Engineer: The target is ABC-three component system middle component 6, from Methanobrevibacter.

Target sequence: MILPNKFLEEKDSLLYVGALLLDKLDVPSSVSELWNQVNDNKSVNNYERFIITLDMLYVLNLIELKNDKIRRINNDS

Starting nanobody: DVQLVESGGGLVQPGGSLRLSCAASESLSNIDLVAWYRQGPGEQRELVAVIFQLGLPGYADSVKGRFTISRDNAKNMVYLLMSNLRPEDTAVYYCNRGRRDPWGQGTQVTVSS

The predicted pose of the binder on its target:
């Protein structure tokens, strides 16, 4: 199946995009607000990649959704 | 608070290599990510590379294949190995927990013949 191979080949790129998204979450943002801040970035590329990256950040426990806003989880411990 | 201190910068010829070091004041196992940024004169800090807590790395397209980020938990160090350096890599390099205050002083990398 082509989709799993494409995801595996691009995982390092998604990690970079993840860090770019985290950089934009100084203030909690809705999905739409965050997309509007990054939709012209070539590394983010398209909405599907953006959503997959958000899913990755959530699974990694780096973001949370609270009150319909995406928040960066501050890990100071 | 975690303090991150950059070192290892210098003057190098095009095509050369340098290894930058980022010393952490506490265990890297407690830090979700460490990233390298660079800033040229009059520019904003550009994300260059990131390494997540589990050792998963990510790179900007401009440095992919030339730079390698790594971590050594025993020494509480993150490294950026830069190979095949070019003049456009000239910048002050900073390591940071993902664009959070405070920033270190950075370490200057100059690529010039």
């Amino acid at each position: 199946m082509i989709l799993p191979n494409k995801f595996l080949e691009e995982k390092d790129s998604l990690l970079y995009v993840g860090a770019l998204l985290l950089d934009k979450l100084d203030v909690p943002s809705s999905v739409s607000e965050l997309w509007n801040q990054v939709n012209d970035n070539k590394s983010v590329n398209n909405y599907e990649r953006f959503i997959i990256t958000l899913d990755m950040l959530y699974v990694l426990n780096l973001i949370e959704l609270k009150n319909d806003k995406i928040r960066r989880i501050n890990n100071d411990s | 608070d975690v303090q991150l201190v950059e070192s290892g910068g210098g003057l190098v010829q095009p095509g050369g290599s340098l290894r930058l070091s980022c010393a952490a004041s506490e265990s890297l196992s407690n830090i979700d990510l460490v990233a390298w940024y660079r800033q040229g004169p009059g520019e904003q800090r550009e994300l260059v590379a990131v390494i997540f807590q589990l050792g998963l790395p990510g790179y900007a397209d401009s440095v992919k294949g030339r730079f390698t980020i790594s971590r050594d938990n025993a020494k509480n160090m993150v490294y950026l190995l830069m190979s095949n350096l070019r003049p456009e890599d000239t910048a002050v390099y900073y390591c940071n927990r993902g664009r959070r205050d405070p920033w270190g002083q950075g370490t200057q990398v100059t690529v010039s013949s």

Analyst: All structures and binding effects here are predictions, so experiments might show something different.

Engineer: Numbering each chain sequentially, how does glutamine in place of the binder's Leu33 affect recognition of the target?

Analyst: Predicted recognition suffers badly. Leu33, in CDR1, only grazes the target's Leu22 and Arg72, yet the mutant has no reliable bound position. Such light contacts don't explain so large a loss. The starting design remains the incumbent.

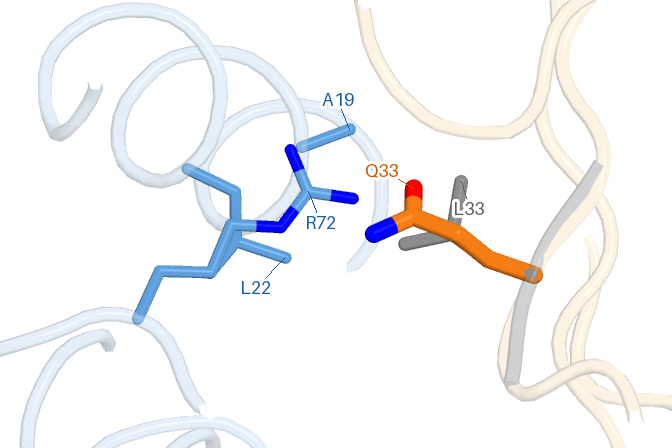
Glutamine (orange) in place of Leu33 (gray), overlaid on the earlier pose, with target Ala19, Leu22 and Arg72 (blue). Only one of the repeated predictions is pictured each time, with dashes for its possible hydrogen bonds; the discussion ignores those that don't recur across predictions.

Engineer: Would glycine in place of Pro57 help or hurt the interaction?

Analyst: Neither, really, in the prediction. Both residues brush the target's Asp12 and Leu15 from CDR2, suggesting that the proline ring adds little. The incumbent keeps Pro57.

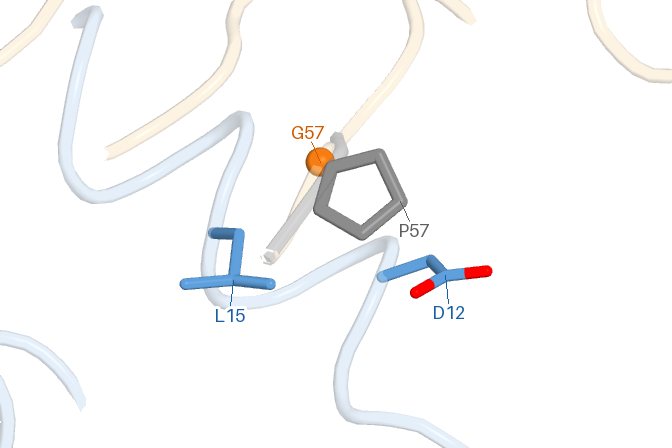
Glycine in place of Pro57, with target Asp12 and Leu15.

Engineer: What consequence does isoleucine in place of Gly58 have for binding?

Analyst: Predicted binding becomes much weaker. Gly58, in CDR2, lies lightly against the target's Asp12, Leu15 and Tyr16, and the mutant cannot be placed with confidence. There may be no room for a branched side chain, so glycine stays.

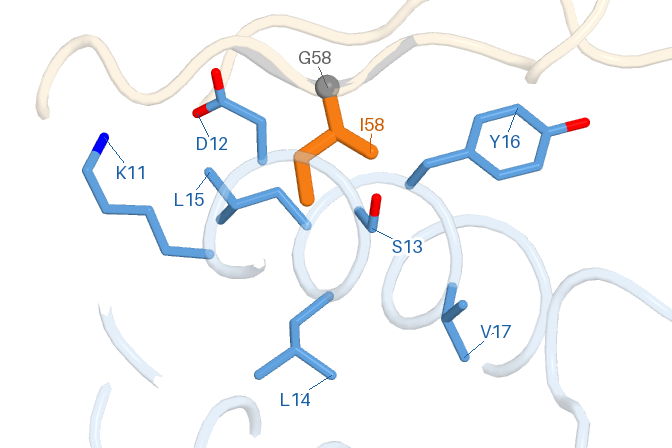
Isoleucine in place of Gly58, overlaid on the earlier pose, with target residues Lys11 through Val17.

Engineer: Would you expect isoleucine in place of Val50, with arginine in place of Tyr59, to loosen the binder's hold?

Analyst: Yes, the modelled hold loosens greatly. In CDR2, Val50 rests against the target's Ala19, while Tyr59 skims its Asp12 and Tyr16. The mutant has no convincing bound arrangement. Either the added bulk or the new charge could be responsible, and neither mutation is kept.

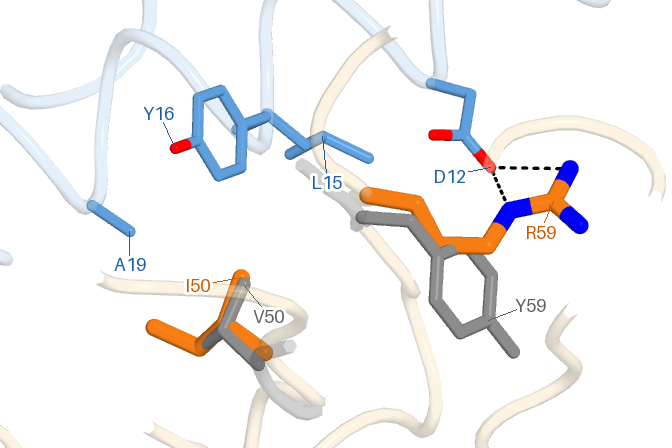
Isoleucine in place of Val50 and arginine in place of Tyr59, with target Asp12, Leu15, Tyr16 and Ala19.

Engineer: Describe the binding consequence of leucine in place of Val50 alone.

Analyst: Decline, and a steep one, as predicted. Valine fits against the target's Ala19, whereas leucine leaves the binder without a dependable placement. Both are hydrophobic, so size or shape is the likely problem. Val50 stays.

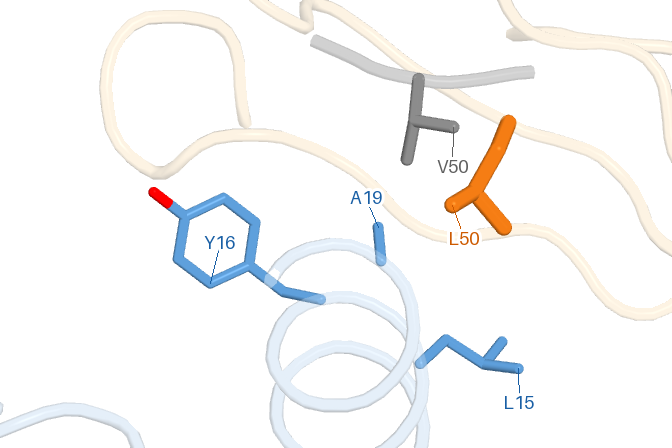
Leucine in place of Val50, with target Leu15, Tyr16 and Ala19.

Engineer: With asparagine in place of Asp32 and glycine in place of Leu54, is binding tightened or loosened?

Analyst: Tightened, by the look of the prediction. In CDR1, Asn32 keeps aspartate's contact with the target's Leu62 and adds a hydrogen bond to the backbone of its Ile73; an amide can donate such a bond where a carboxylate cannot. The binder's Arg100 also gains contact with target Asn74. Position 54, in CDR2, has no lasting contact before or after, though either mutation could contribute. This mutant becomes the incumbent.

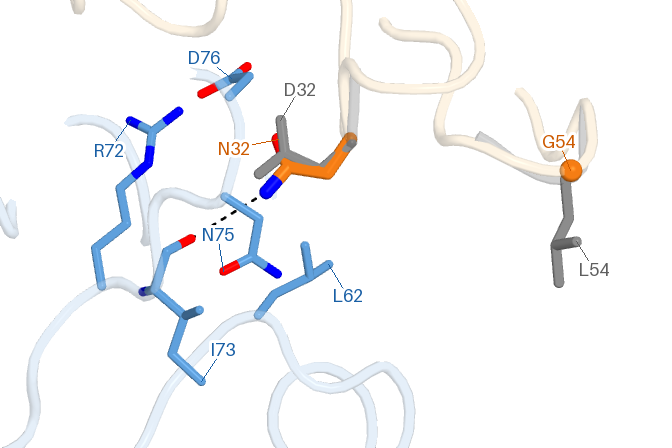
Asparagine in place of Asp32 and glycine in place of Leu54, with target Leu62, Ile73 and Asp76.

Engineer: How is recognition affected by proline in place of Val50 and phenylalanine in place of Leu56?

Analyst: Predicted recognition looks essentially the same. Pro50 retains the contact with target Ala19 and adds target Tyr16, while Phe56, also in CDR2, leans on target Leu15 as leucine does. The binder's Phe52 now reaches Ala19 too. Proline may be tolerated because it is compact, but the incumbent stands.

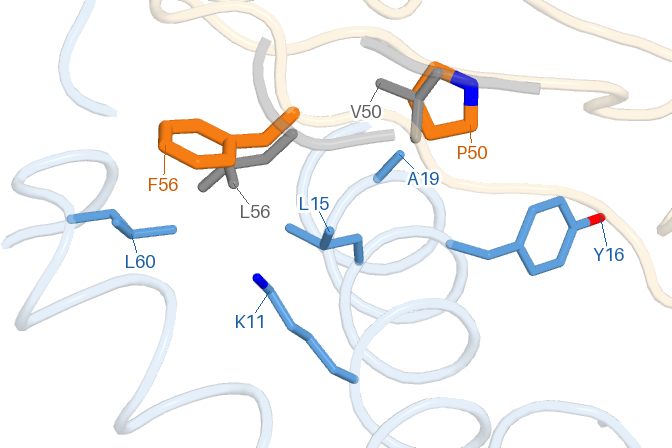
Proline in place of Val50 and phenylalanine in place of Leu56, with target Leu15, Tyr16, Ala19 and Leu60.

Engineer: Would lysine in place of Arg99 help or hurt?

Analyst: Neither is expected. Arg99, in CDR3, lies against the target's Asp23 and forms a salt bridge with it. Lysine keeps the contact and the positive charge without the bridge, which suggests that this pairing is dispensable. The incumbent retains arginine.

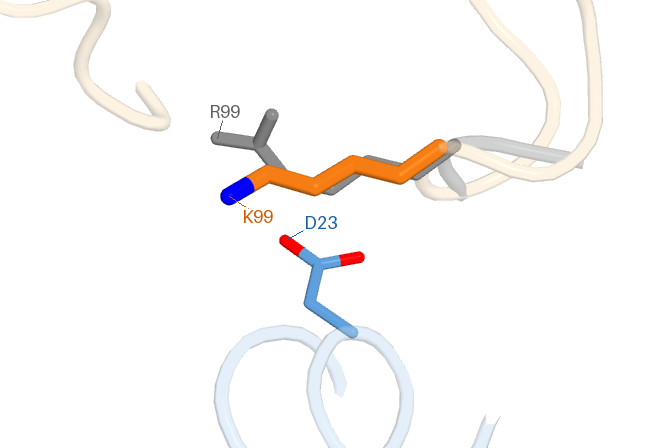
Lysine in place of Arg99, with target Asp23.

Engineer: What does glutamine in place of Arg100 do to binding?

Analyst: Predicted binding is about unchanged. Arg100, in CDR3, makes a salt bridge with the target's Asp76 and a hydrogen bond to its Asn74, but sits near its positively charged Arg72. Glutamine still touches Arg72 and Asn74, giving up the bonds along with the repulsion. Those effects may cancel, and the mutation is not carried forward.

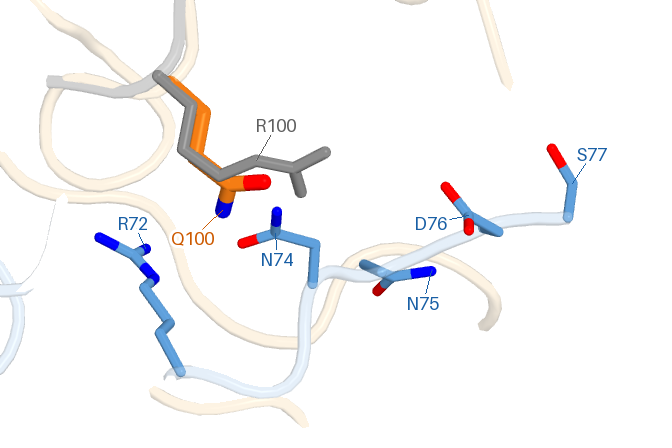
Glutamine in place of Arg100, with target Arg72, Asn74 and Asp76.

Engineer: Would you expect tyrosine in place of Phe52, with isoleucine in place of Leu56, to loosen the hold?

Analyst: Yes, the computed hold loosens. In CDR2, Tyr52 preserves the packing against the target's Leu15 and Leu62 and adds hydrogen bonds to the target backbone at Leu15 and Ala19. Ile56 still meets Leu15, and the backbone of binder Asn32 gains a bond to target Asp76. These contacts don't explain the decline. Burying a hydroxyl could be costly, as could the altered branching at 56. Both mutations are dropped.

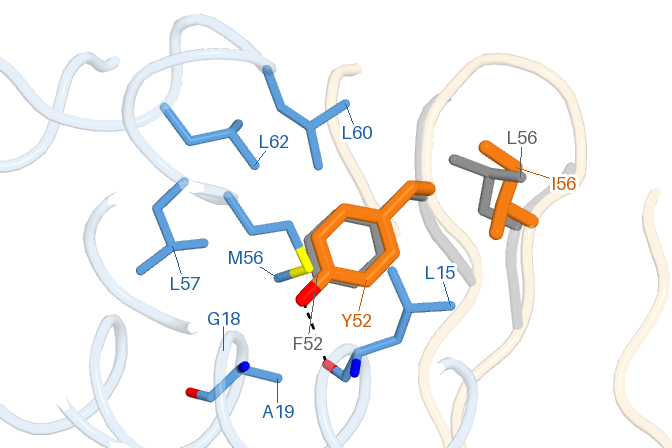
Tyrosine in place of Phe52 and isoleucine in place of Leu56, with target Leu15, Ala19, Leu60 and Leu62.

Engineer: Give me a word for the effect of tyrosine in place of Arg97 and lysine in place of Arg100.

Analyst: Decline, according to the prediction. Arg97, in CDR3, has a salt bridge with the target's Asp76 and a backbone hydrogen bond to its Arg72, whereas tyrosine merely grazes target Asn75. Lys100 loses arginine's packing and its bonds to target Asn74 and Asp76, yet remains near the like charge of Arg72. The binder's Lys64 gains a hydrogen bond to target Ser13, but the CDR3 losses probably outweigh it. The incumbent stands.

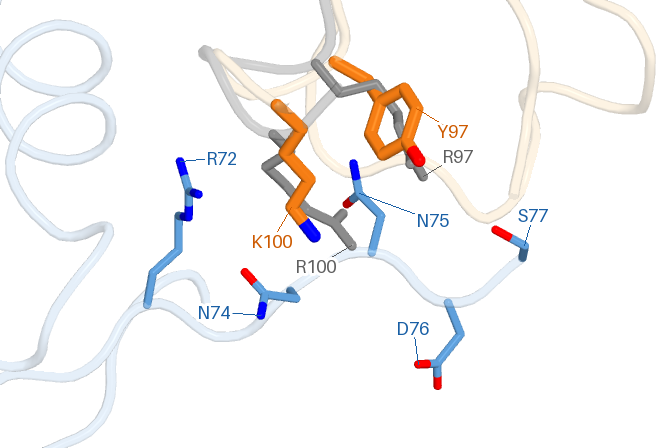
Tyrosine in place of Arg97 and lysine in place of Arg100, with target Arg72, Asn74, Asn75 and Asp76.

Engineer: With glutamine in place of Val50 and tryptophan in place of Leu56, is binding tightened or loosened?

Analyst: Greatly loosened, as modelled. The original residues make hydrophobic contacts with the target's Ala19 and Leu15 respectively, and the mutant yields no trustworthy complex. This fits a shortage of room at 50, although the large tryptophan could also interfere. Neither mutation is kept.

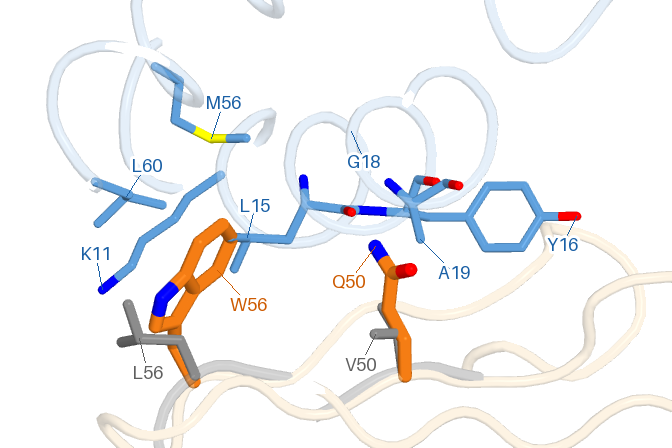
Glutamine in place of Val50 and tryptophan in place of Leu56, overlaid on the earlier pose, with target Leu15, Tyr16, Ala19 and Leu60.

Engineer: Could you help me understand how glutamine in place of Leu33 affects recognition in the present incumbent?

Analyst: Predicted recognition improves. Gln33 still brushes the target's Leu22 but no longer its Arg72. Elsewhere, the binder's Phe52 gains packing against target Ala19, and its framework Lys64 gains a hydrogen bond to target Ser13, so the benefit may come from a shift in seating. The same mutation fares very badly in the starting design, so its effect seems to depend on Asn32, Gly54 or both. This mutant is the new incumbent.

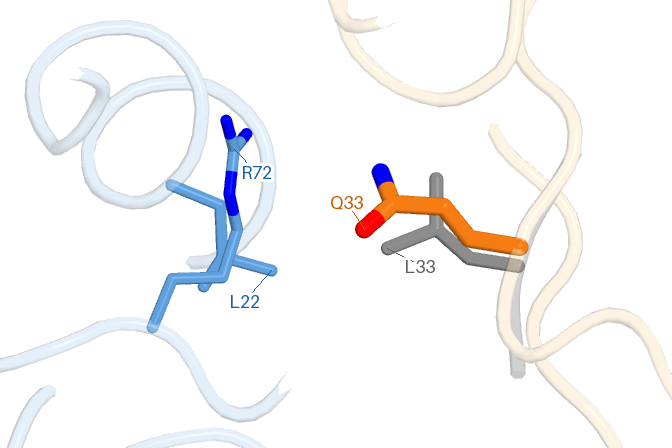
Glutamine in place of Leu33, with target Leu22 and Arg72.

Engineer: Would lysine in place of Asn32, with aspartate in place of Gly55, help or hurt?

Analyst: Help, the prediction says. In the incumbent, Asn32 touches the target's Leu62 and bonds through its own backbone to target Asp76. Lys32 keeps the Leu62 contact, trades that bond for one to the backbone of target Asn61, and lies against target Asn75. Its longer reach may suit these loops. Position 55, in CDR2, has no persistent contact either way, but its contribution cannot be separated from lysine's. Both mutations join the incumbent.

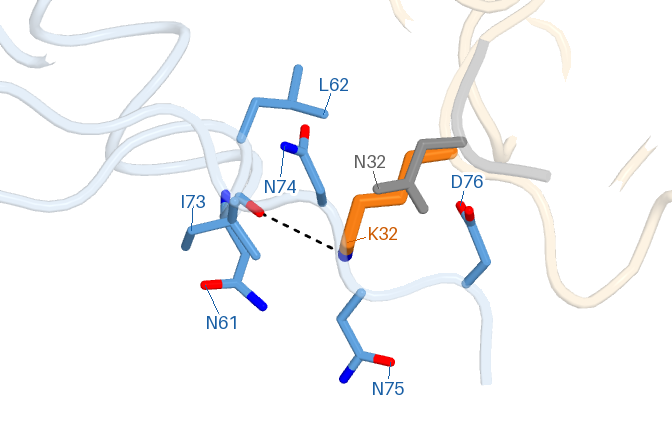
Lysine in place of Asn32, with target Asn61, Leu62, Asn75 and Asp76.

Engineer: What consequence do leucine in place of Gln33 and valine in place of Pro57 have?

Analyst: Computed binding becomes far weaker. Leu33 again grazes the target's Arg72 as well as its Leu22, and Val57 skims target Asp12 and Leu15 as proline does. The binder's Arg97 regains contacts with target Arg72 and Asp76, but its Phe52 loses target Ala19 and Leu22, and its Lys64 loses target Ser13. The seating associated with Gln33 may be undone, though valine could share the blame. The incumbent is unchanged.

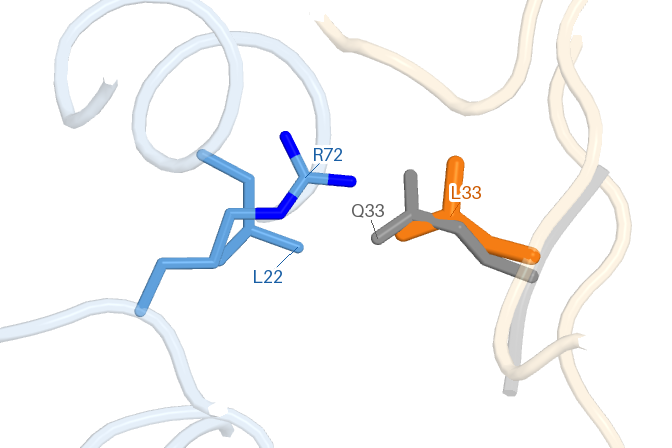
Leucine in place of Gln33, with target Leu22 and Arg72.

Engineer: Would you expect leucine in place of Phe52 to loosen the hold?

Analyst: Yes, it is predicted to loosen. Phe52 spans the target's Leu15, Ala19, Leu22 and Leu62, while leucine reaches only Leu62. The binder's Gln53 picks up contacts with target Leu60 and Leu62, and its Arg99 loses the salt bridge to target Asp23. The smaller side chain apparently leaves this hydrophobic patch underfilled, so Phe52 stays.

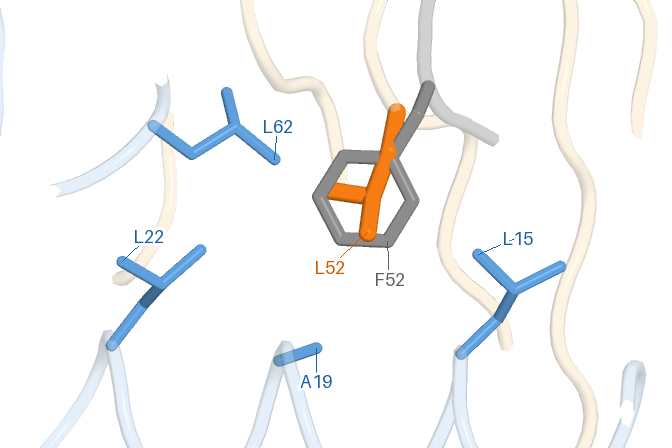
Leucine in place of Phe52, with target Leu15, Ala19, Leu22 and Leu62.

Engineer: What is the binding consequence of aspartate in place of Phe52?

Analyst: Decline, predicted to be severe. The ring covering the target's Leu15, Ala19, Leu22 and Leu62 gives way to a short, charged side chain, and no credible bound position emerges. A carboxylate is probably costly to bury against that nonpolar surface. The incumbent stands.

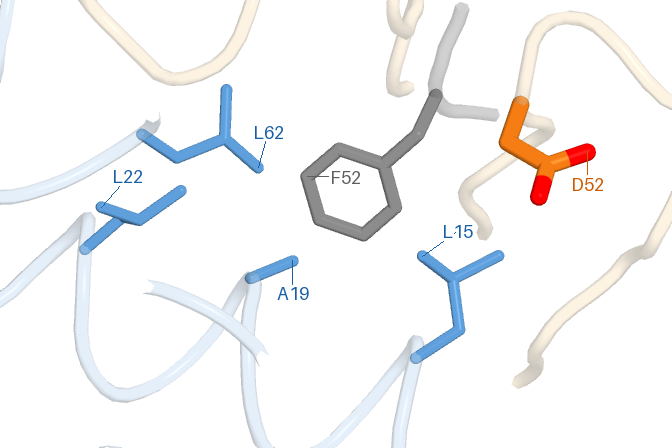
Aspartate in place of Phe52, with target Leu15, Ala19, Leu22 and Leu62.

Engineer: Which design comes out best overall?

Analyst: The incumbent, with lysine in place of Asp32, glutamine in place of Leu33, glycine in place of Leu54 and aspartate in place of Gly55. It is predicted to bind far better than the starting design, with a confidently modelled interface.

Its sequence: DVQLVESGGGLVQPGGSLRLSCAASESLSNIKQVAWYRQGPGEQRELVAVIFQGDLPGYADSVKGRFTISRDNAKNMVYLLMSNLRPEDTAVYYCNRGRRDPWGQGTQVTVSS

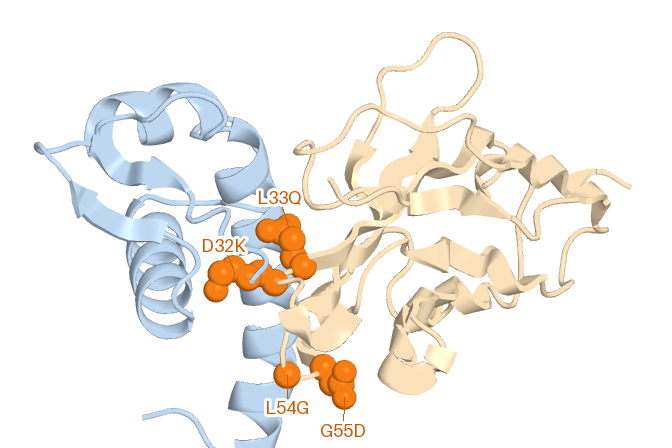
The final complex, with the target pale blue, the binder pale orange and the side chains that differ from the start as orange spheres.

Engineer: What does this target want from a binder?

Analyst: The predictions favor hydrophobic cover for the target's Leu15, Ala19, Leu22 and Leu62. That means phenylalanine at binder position 52, a compact residue such as valine at 50, and a nonpolar one such as leucine at 56. The framework's Tyr37, Leu47, Ala60 and Lys64 also contact the target's helical surface, although no mutant tests them.

Toward the target's loops, they favor lysine at binder position 32, within reach of the target backbone, in combination with Gln33, Gly54 and Asp55. In CDR3, Arg97 and Arg100 pair with target Asp76. Glutamine at 100 is tolerated, as is lysine at 99, but tyrosine at 97 together with lysine at 100 is unfavorable.

The predictions argue against longer side chains at 50, bulk at 58, and smaller or charged residues at 52. They also caution against transferring Gln33 on its own, since its benefit appears only once positions 32 and 54 have changed.